An arginine on a helix stands out in this site, with a phenylalanine and several aspartates nearby. It belongs to the target, a HicB family antitoxin from a type II toxin-antitoxin system of Mesorhizobium. The binder is an antibody Fv, with its heavy and light chains each numbered sequentially.

Target sequence: MAAERGSLICHGFRTAIDEEGMRATRYVPLINGHTGSWRVWFPDVPSFVAVGPTAADALRDAFGAVADRLDYCEAEDLPAPDPRTIDELLDDPEVKVHLSVGAKLVEM

Starting design: VH: QVQLQQSGAELVKPGASVKLSCKASGYTFRSYFMNWVRQRPEQGLEWIGWILPSLDITQYNEKFKGKATLTTDTSSSTAYMQLSRLTSEDSAVYFCARMINFSAFDYWGQGTLVTVSA VL: DIVMTQSPATLSVTPGDRVSLSCRASQSVSRRLHWYQQKSHESPRLLIKYASTLESGIPSRFSGSGSGSDFTLSINSVEPEDVGVYYCQNTYKSPDTFGAGTKLELK

Here is the predicted structure of the unmutated complex.
Amino acid sequence: MAAERGSLICHGFRTAIDEEGMRATRYVPLINGHTGSWRVWFPDVPSFVAVGPTAADALRDAFGAVADRLDYCEAEDLPAPDPRTIDELLDDPEVKVHLSVGAKLVEM
Amino acid sequence: QVQLQQSGAELVKPGASVKLSCKASGYTFRSYFMNWVRQRPEQGLEWIGWILPSLDITQYNEKFKGKATLTTDTSSSTAYMQLSRLTSEDSAVYFCARMINFSAFDYWGQGTLVTVSA
Amino acid sequence: DIVMTQSPATLSVTPGDRVSLSCRASQSVSRRLHWYQQKSHESPRLLIKYASTLESGIPSRFSGSGSGSDFTLSINSVEPEDVGVYYCQNTYKSPDTFGAGTKLELK
């Protein structure tokens, strides 16, 4: 279960590596919601969604969860998921579905 | 070169408001959280809040809600903090600082001294 | 709020000493703990991010360790230019909080 769970959340390889790139590798989140009910998740980091009463709360929790996932991958010597650029995500059919119902990619 | 250039020192009367600025250069301004930090002489560092320019989303330390208002002007790559109803307790150096993804503050402005004096 | 407690408040050292500065969080902050140095009349400078990652351009005599609620900043061999105040910072939960600082001074 742990190895299978780790495989689910740690799939992928980094596509580019440099000193700054490895430490600043970014996952682009999707955000959707309204006052009192916000959700944030990452197309490239499966198996969770952060929810909060404000967009700020949901964003902070989401990036905290990604940090935890990356710490887990490092501890288990598993590769981190490969992040995609905004342009690549805009071509993903599942992302397009979310965008069509009001979600937004966070430009970061 | 990432640079955060802050506005000059302010001397103001109690009850007044002041608007501090922090002009960013050397990076994509809208893509990074901008933080503000207060340093009073004997109190160390206090986080005020952050703003994400791309979505115009803010988060404030509850202690500063109603006191501080964070805004940005993306066209000039400038972050602003308005401090209202100033008292002598607000006399401090105020820093802006860049953050990525709720990590550390990797670049800081030089600080702006605000002195509130009757 | 997560309270960050730094000790000692002041540390007087001789160049060449190995020193350790403590930072304790009132609850787990995982690895989202960062260390800053502030010299007199300057802005804070990032030294260590994520508990143990040395920021680019920082001398290798600095190192960080810990996870959860107990963290240590170590200076392997103190140099005169290391004089200043050292702060730890939580970015795990809002509000971000800083410790009160440890002042490092030369004897």

Every structure here is a computed model, and every gain or loss is judged from those models rather than measured.

In the starting design, that arginine, target Arg60, forms a salt bridge with light Asp96 and a hydrogen bond with heavy Gln59, and heavy Phe102 lies against it. The heavy chain also meets target Arg26, Ala56, Phe63 and the tail from Val106 to Met108, while light Arg31 pairs with target Asp71 and Glu74. Each variant is made from the parent, meaning the best design so far, and is compared with it.

Q: What happens when heavy Asn101, in CDR-H3, changes to Asp?

A: The result is a large predicted loss. Asn101 rests against target Phe63, whereas the variant has no reliable modelled placement. Asp is similar in shape but charged, so the likely cost is stripping water from a carboxylate beside a nonpolar ring.

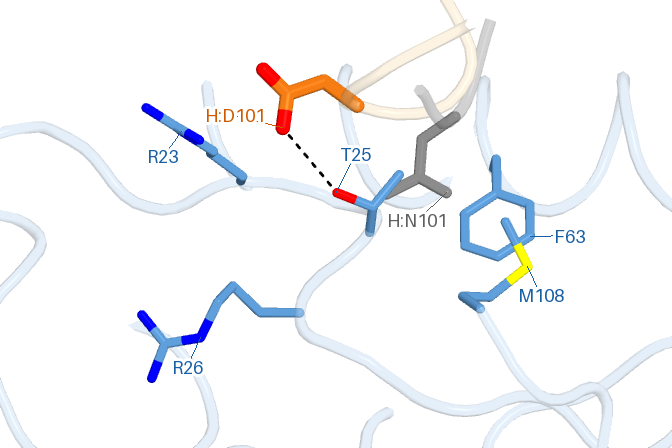
Heavy Asn101 to Asp is shown with the old side chain in gray, the new one in orange, and target residues including Arg26, Phe63 and Met108 in blue. Only one of the repeated predictions is pictured each time, with dashes for its possible hydrogen bonds; a bond that most other predictions lack is treated as absent in the text.

Q: How does the design fare with heavy Thr58 to Trp in CDR-H2 and light Ser30 to Asn in CDR-L1?

A: Predicted binding is essentially unchanged, and the parent stays. Heavy 58 only grazes target Ala56 as either residue, which suggests that the bulky ring has room. Light 30 stays marginally in touch with target Asp68 and no longer brushes Asp71. Elsewhere, light Ser94 stops resting on target Arg60, at no evident cost.

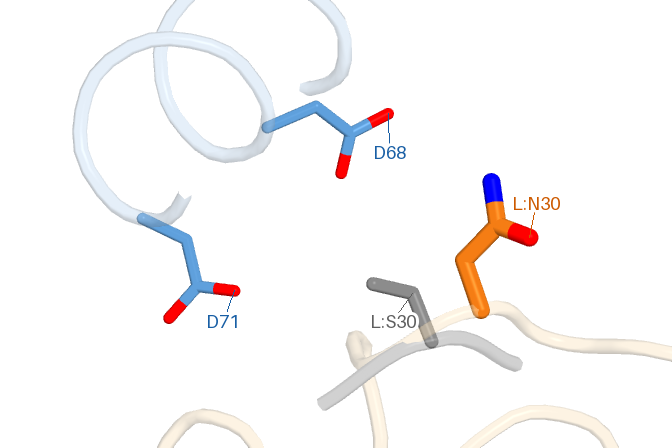
Light Ser30 to Asn appears beside target Asp68 and Asp71.

Q: What follows from light Thr91 to Ala in CDR-L3?

A: A large predicted loss follows. Thr91 makes only glancing contact with target Arg60, yet the Ala variant cannot be placed with confidence. That contact does not explain the result, though the side chain may help support its own loop.

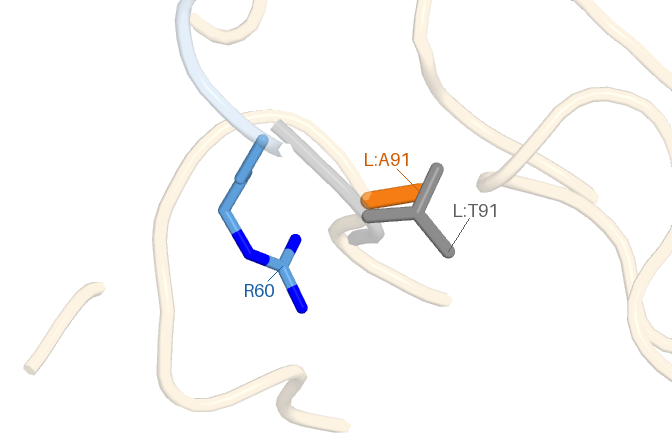
Light Thr91 to Ala is overlaid on the parent's pose, next to target Arg60.

Q: What does heavy Ser31 to Leu do in CDR-H1?

A: It brings a large predicted loss. Ser31 sits against target Met108, and with Leu no dependable binding arrangement emerges. Leucine is often a good neighbour for methionine, but this spot may be too tight for it.

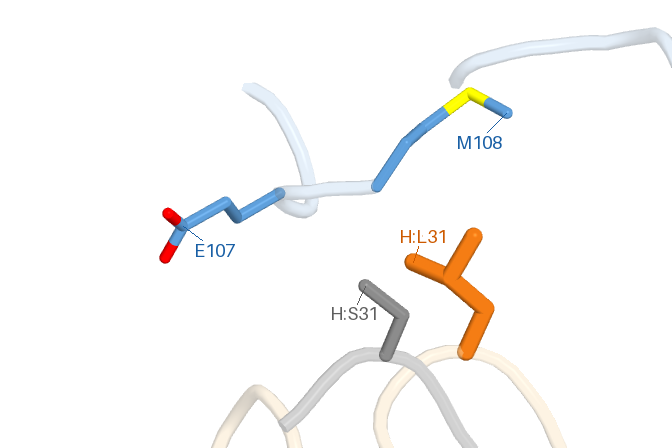
Heavy Ser31 to Leu is drawn with target Glu107 and Met108.

Q: And heavy Ile57 to Thr, in CDR-H2?

A: This too is a large predicted loss. Ile57 covers target Ala55 and Ala56, while the variant's position on the target is uncertain. Thr keeps the branching but is shorter and more polar, probably a poorer match for the alanine methyl groups.

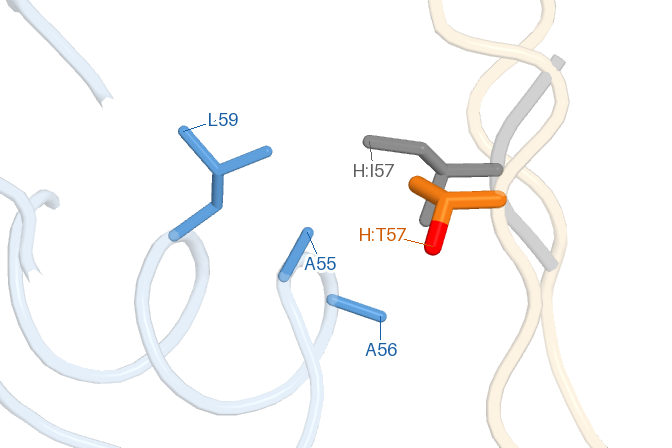
Heavy Ile57 to Thr is shown near target Ala55, Ala56 and Leu59.

Q: What comes of pairing heavy Ser31 to Thr with heavy Ile100 to Gly in CDR-H3?

A: The pair gives a large predicted loss. In the parent, Ser31 meets target Met108 and Ile100 leans on target Arg26; the variant yields no trustworthy complex. Gly removes a nonpolar side chain and may loosen the loop, while Thr may crowd its neighbours. Either substitution could be responsible.

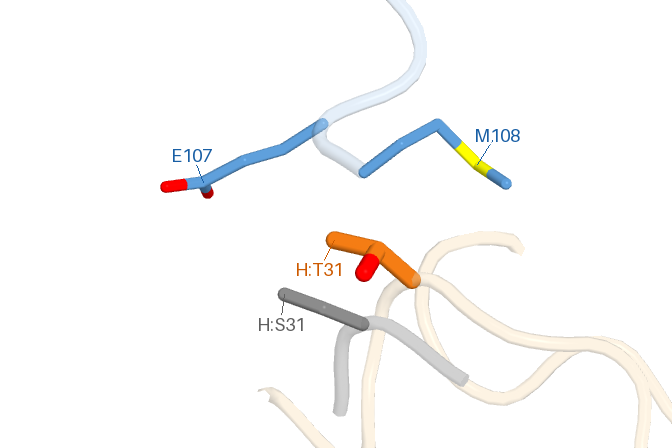
Heavy Ser31 to Thr appears with target Glu107 and Met108.

Q: What is the effect of heavy Ile100 to Val together with light Thr91 to Ile?

A: It is a predicted gain, and this variant becomes the parent. The shorter Val100 keeps only a faint contact with target Arg26, while light 91 goes from grazing target Arg60 to hydrogen bonding with it through the binder's backbone. Light Ser94 eases away from that arginine, and light Arg32 gains a salt bridge with target Asp68 and a hydrogen bond to the backbone of target Gly64. Given the earlier Ala result, bulk at light 91 may help seat the light chain, but neither substitution is tested alone.

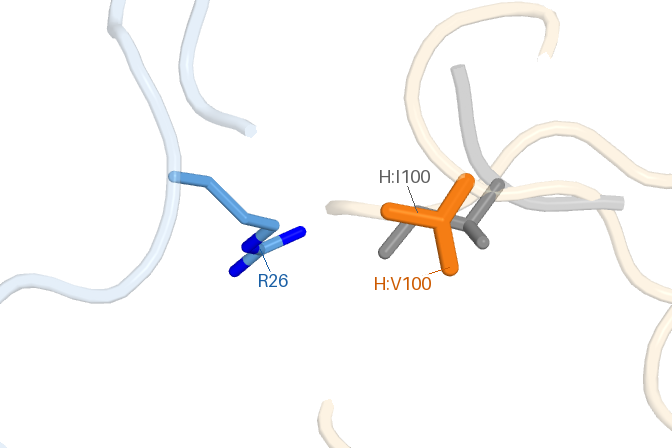
Heavy Ile100 to Val is shown beside target Arg26.

Q: How does the new parent respond to light Arg32 to Asn in CDR-L1?

A: It suffers a large predicted loss. Arg32 lies on target Gly64, bonds to its backbone and pairs with target Asp68, whereas Asn merely brushes target Ala67. The binder shifts, and light Tyr50 comes off that alanine. Both length and positive charge appear to matter in reaching this acidic helix.

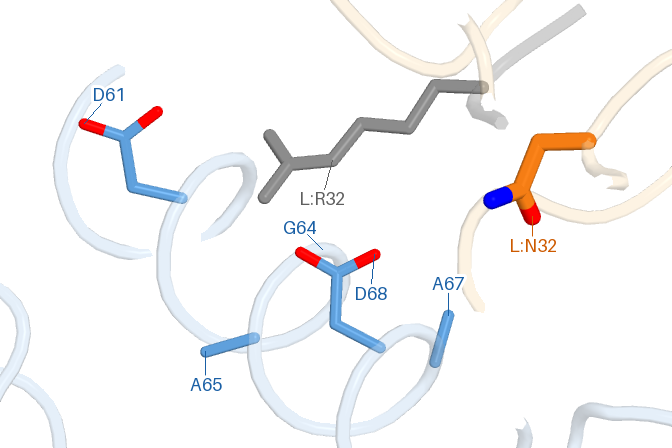
Light Arg32 to Asn is drawn with target Asp61, Gly64, Ala67 and Asp68.

Q: What about light Ser94 to Ala in CDR-L3?

A: The prediction holds about level, so Ser is kept. Both residues only skim target Arg60, suggesting that the hydroxyl contributes little. The backbone hydrogen bond from light Ile91 to that arginine also disappears, so it is unlikely to explain the earlier gain by itself.

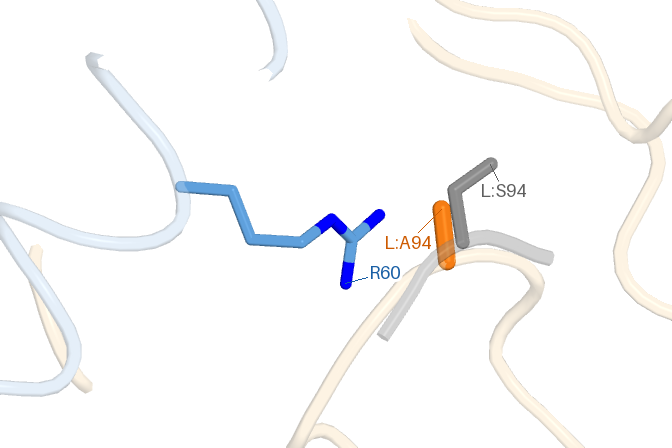
Light Ser94 to Ala appears next to target Arg60.

Q: Where do heavy Ser31 to Lys and light Ser94 to Trp lead?

A: They lead to a large predicted loss. In this parent, the backbone of heavy Ser31 hydrogen bonds to target Arg26, and light Ser94 lies at the fringe of target Arg60. The variant finds no convincing placement. Both new side chains are much larger, and Lys brings positive charge near an arginine, so crowding and repulsion are each plausible.

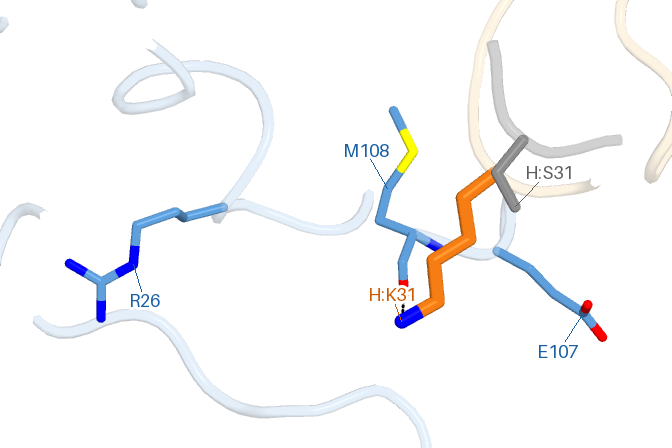
Heavy Ser31 to Lys is shown with target Arg26, Glu107 and Met108.

Q: What happens with heavy Ile57 to Tyr plus light Arg31 to Pro in CDR-L1?

A: A large predicted loss results. Ile57 only lightly touches target Ala55 and Leu59 in this parent, while light Arg31 forms a salt bridge with target Asp71. No reliable complex is modelled for the variant. Pro removes the charge and restricts the backbone, and Tyr may not fit, but their effects cannot be separated.

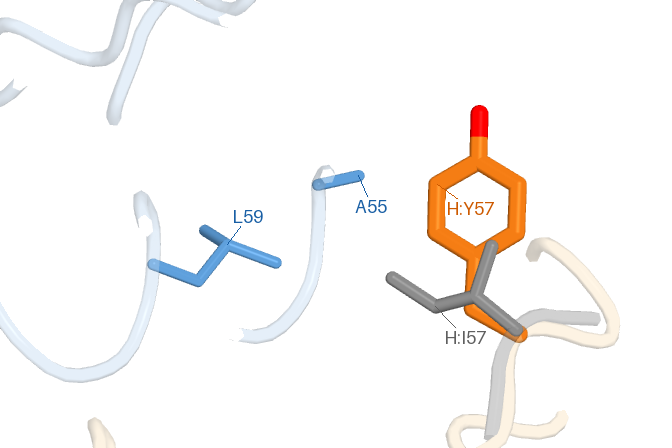
Heavy Ile57 to Tyr is overlaid on the parent's pose, near target Ala55 and Leu59.

Q: What does light Ser94 to Tyr do on its own?

A: It causes a large predicted loss. Ser94 hardly engages target Arg60, yet with Tyr the whole binding arrangement becomes uncertain. Since Ala is tolerated and the variant containing Trp also fares badly, the position probably has room only for a small side chain. A residue with little contact can still be tightly constrained.

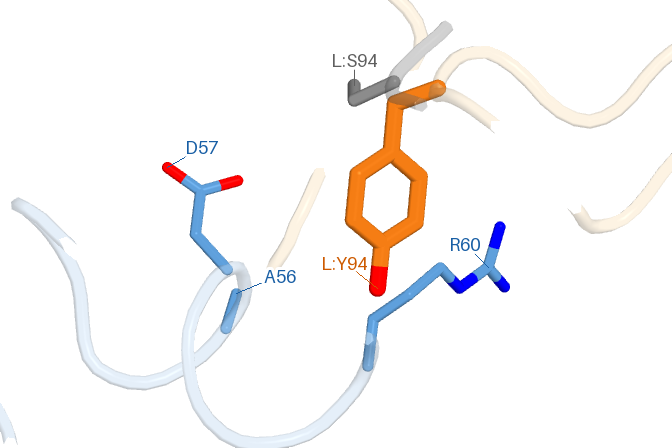
Light Ser94 to Tyr is drawn with target Ala56, Asp57 and Arg60.

Q: How does light Tyr92 to Phe, also in CDR-L3, compare with the parent?

A: There is no appreciable predicted change, and Tyr remains. Either ring makes only passing contact with target Arg60, so the hydroxyl seems dispensable.

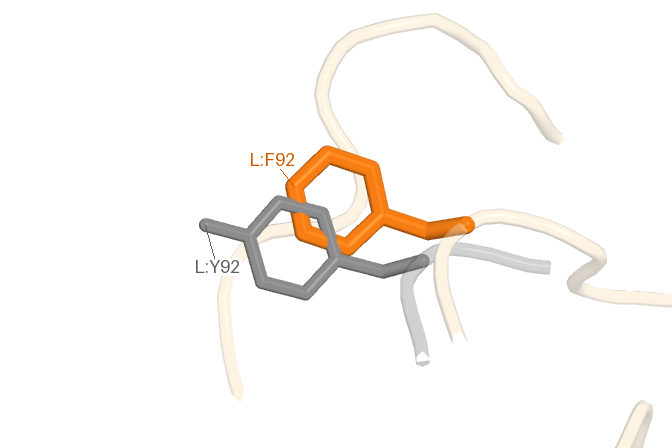
Light Tyr92 to Phe is shown with no target residue close enough to draw.

Q: What results from heavy Leu52 to Ser in CDR-H2 with light Ser30 to Asp?

A: The combination produces a large predicted loss. Leu52 borders target Val106 and Met108, and light Ser30 just reaches target Asp68; the variant has no well-defined position on the target. Ser takes nonpolar surface away from the target's tail, and Asp puts one negative charge near another. Either or both may do the damage.

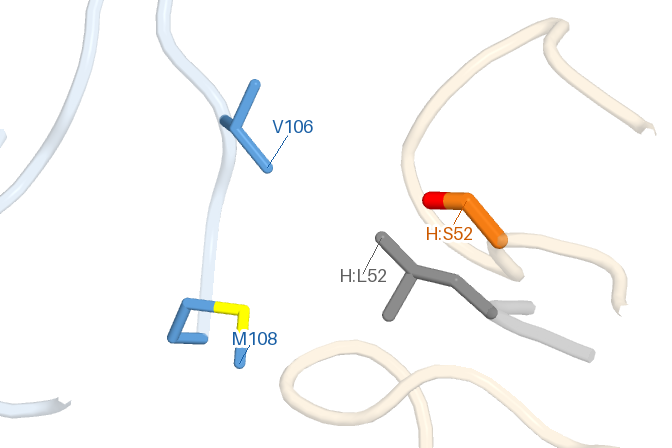
Heavy Leu52 to Ser appears beside target Val106 and Met108.

Q: And light Tyr92 to Asn?

A: Predicted binding stays much the same, and the substitution is not kept. Asn skims target Arg60 just as Tyr does. Together with the Phe result, this suggests that the interface needs neither the hydroxyl nor the ring here.

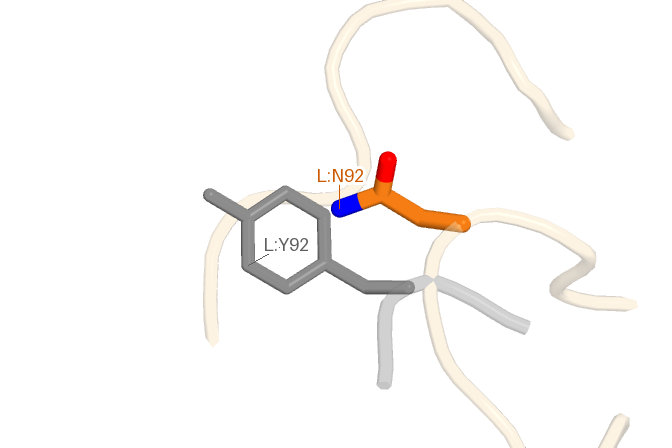
Light Tyr92 to Asn is drawn without target residues, as none lies near enough.

Q: What do heavy Val100 to Leu and light Ser30 to Arg do together?

A: They give a predicted gain, and both pass into the new parent. Leu lies against target Arg26, which Val scarcely reaches, and light Arg30 turns a marginal contact with target Asp68 into a salt bridge. Light Tyr50 loses its packing against target Ala67. Longer nonpolar reach and complementary charge are both sensible explanations, although the credit cannot be divided.

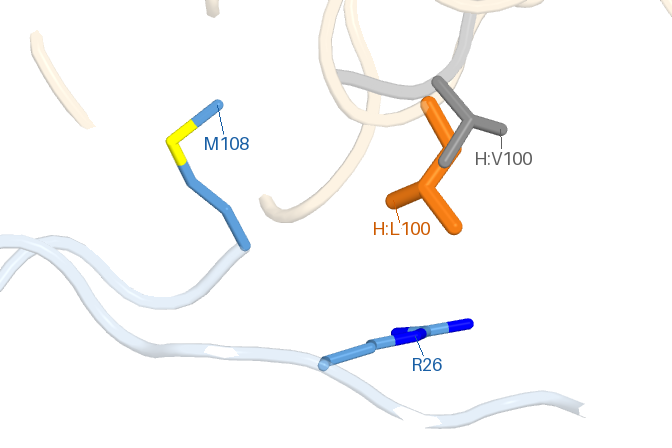
Heavy Val100 to Leu is shown with target Arg26 and Met108.

Q: What is the effect of heavy Ala104 to Gly in CDR-H3?

A: The outcome is a predicted gain, so Gly is carried forward. Neither residue has a consistent contact with the target, and the changes appear elsewhere. Light Arg32 adds a salt bridge with target Asp61, light Tyr50 returns to target Ala67, and heavy Leu52 stops packing against target Met108. The effect is presumably indirect, with a smaller, more flexible residue perhaps letting the light chain settle against the helix.

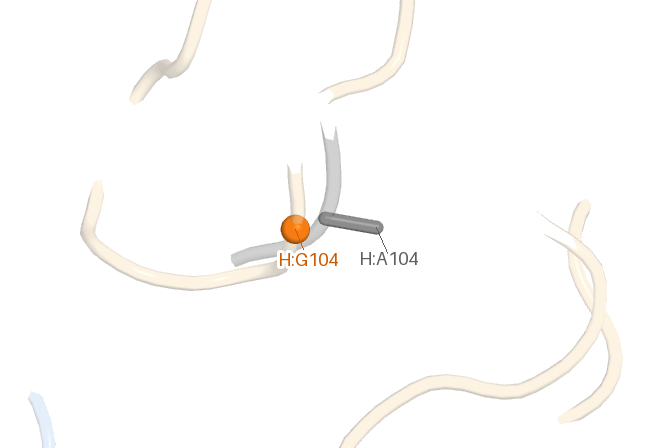
Heavy Ala104 to Gly appears with no target residue within drawing range.

Q: How does the design fare with heavy Phe102 to Asn in CDR-H3 and light Arg30 to Ser?

A: It takes a large predicted loss, and the parent stands. Phe102 presses against target Arg60 and Phe63, which Asn only grazes, and Ser at light 30 gives up the salt bridge with target Asp68. Heavy Phe33 gains contact with target Phe63, while heavy Tyr32 loses its hydrogen bond to target Arg26. The missing ring and the missing charge may both contribute.

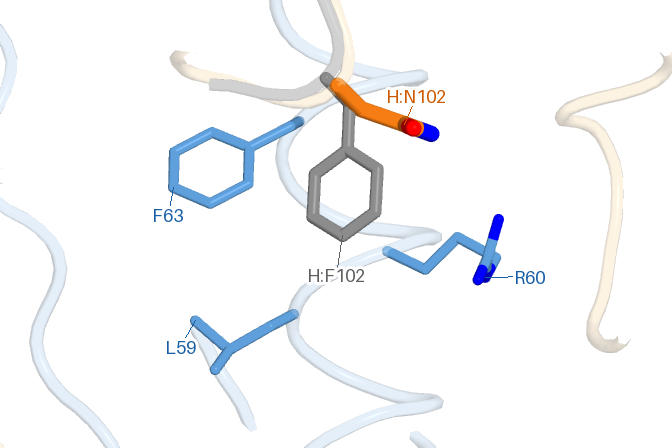
Heavy Phe102 to Asn is drawn with target Leu59, Arg60 and Phe63.

The best design overall is the parent that carries heavy Gly104, and it shows a large predicted gain over the start, with a confidently modelled interface. Its net substitutions are heavy Ile100 to Leu, heavy Ala104 to Gly, light Ser30 to Arg and light Thr91 to Ile.

Final design: VH: QVQLQQSGAELVKPGASVKLSCKASGYTFRSYFMNWVRQRPEQGLEWIGWILPSLDITQYNEKFKGKATLTTDTSSSTAYMQLSRLTSEDSAVYFCARMLNFSGFDYWGQGTLVTVSA VL: DIVMTQSPATLSVTPGDRVSLSCRASQSVRRRLHWYQQKSHESPRLLIKYASTLESGIPSRFSGSGSGSDFTLSINSVEPEDVGVYYCQNIYKSPDTFGAGTKLELK

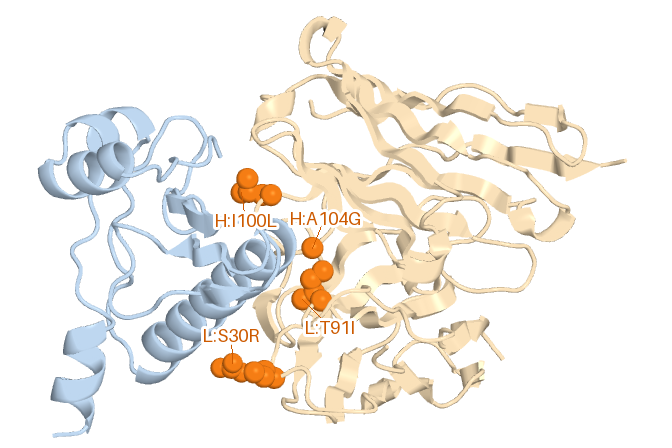
The whole final complex is shown with the target in pale blue, the binder in pale orange and the side chains that differ from the start as orange spheres.

For this target, the predictions favor long, positive side chains facing the acidic helix: light Arg30, Arg31 and Arg32 opposite target Asp61, Asp68 and Asp71, with the most direct evidence for light Arg32. Around target Arg60 and Phe63, the favored design offers an acid at light 96, neutral amides at heavy 59 and 101, and an aromatic ring at heavy 102. Heavy Tyr32 and an aliphatic residue at heavy 100 meet target Arg26, while heavy Arg30, Phe33, Ser54 and Leu55 hold the target's tail.

The predictions also favor small residues at heavy 31 and light 94, Gly at heavy 104, and Ile at heavy 57 and probably light 91, while light 92 tolerates quite different side chains. They argue against Asp at heavy 101, Thr at heavy 57, Ala at light 91, bulk at heavy 31 or light 94, and removing positive charge from CDR-L1.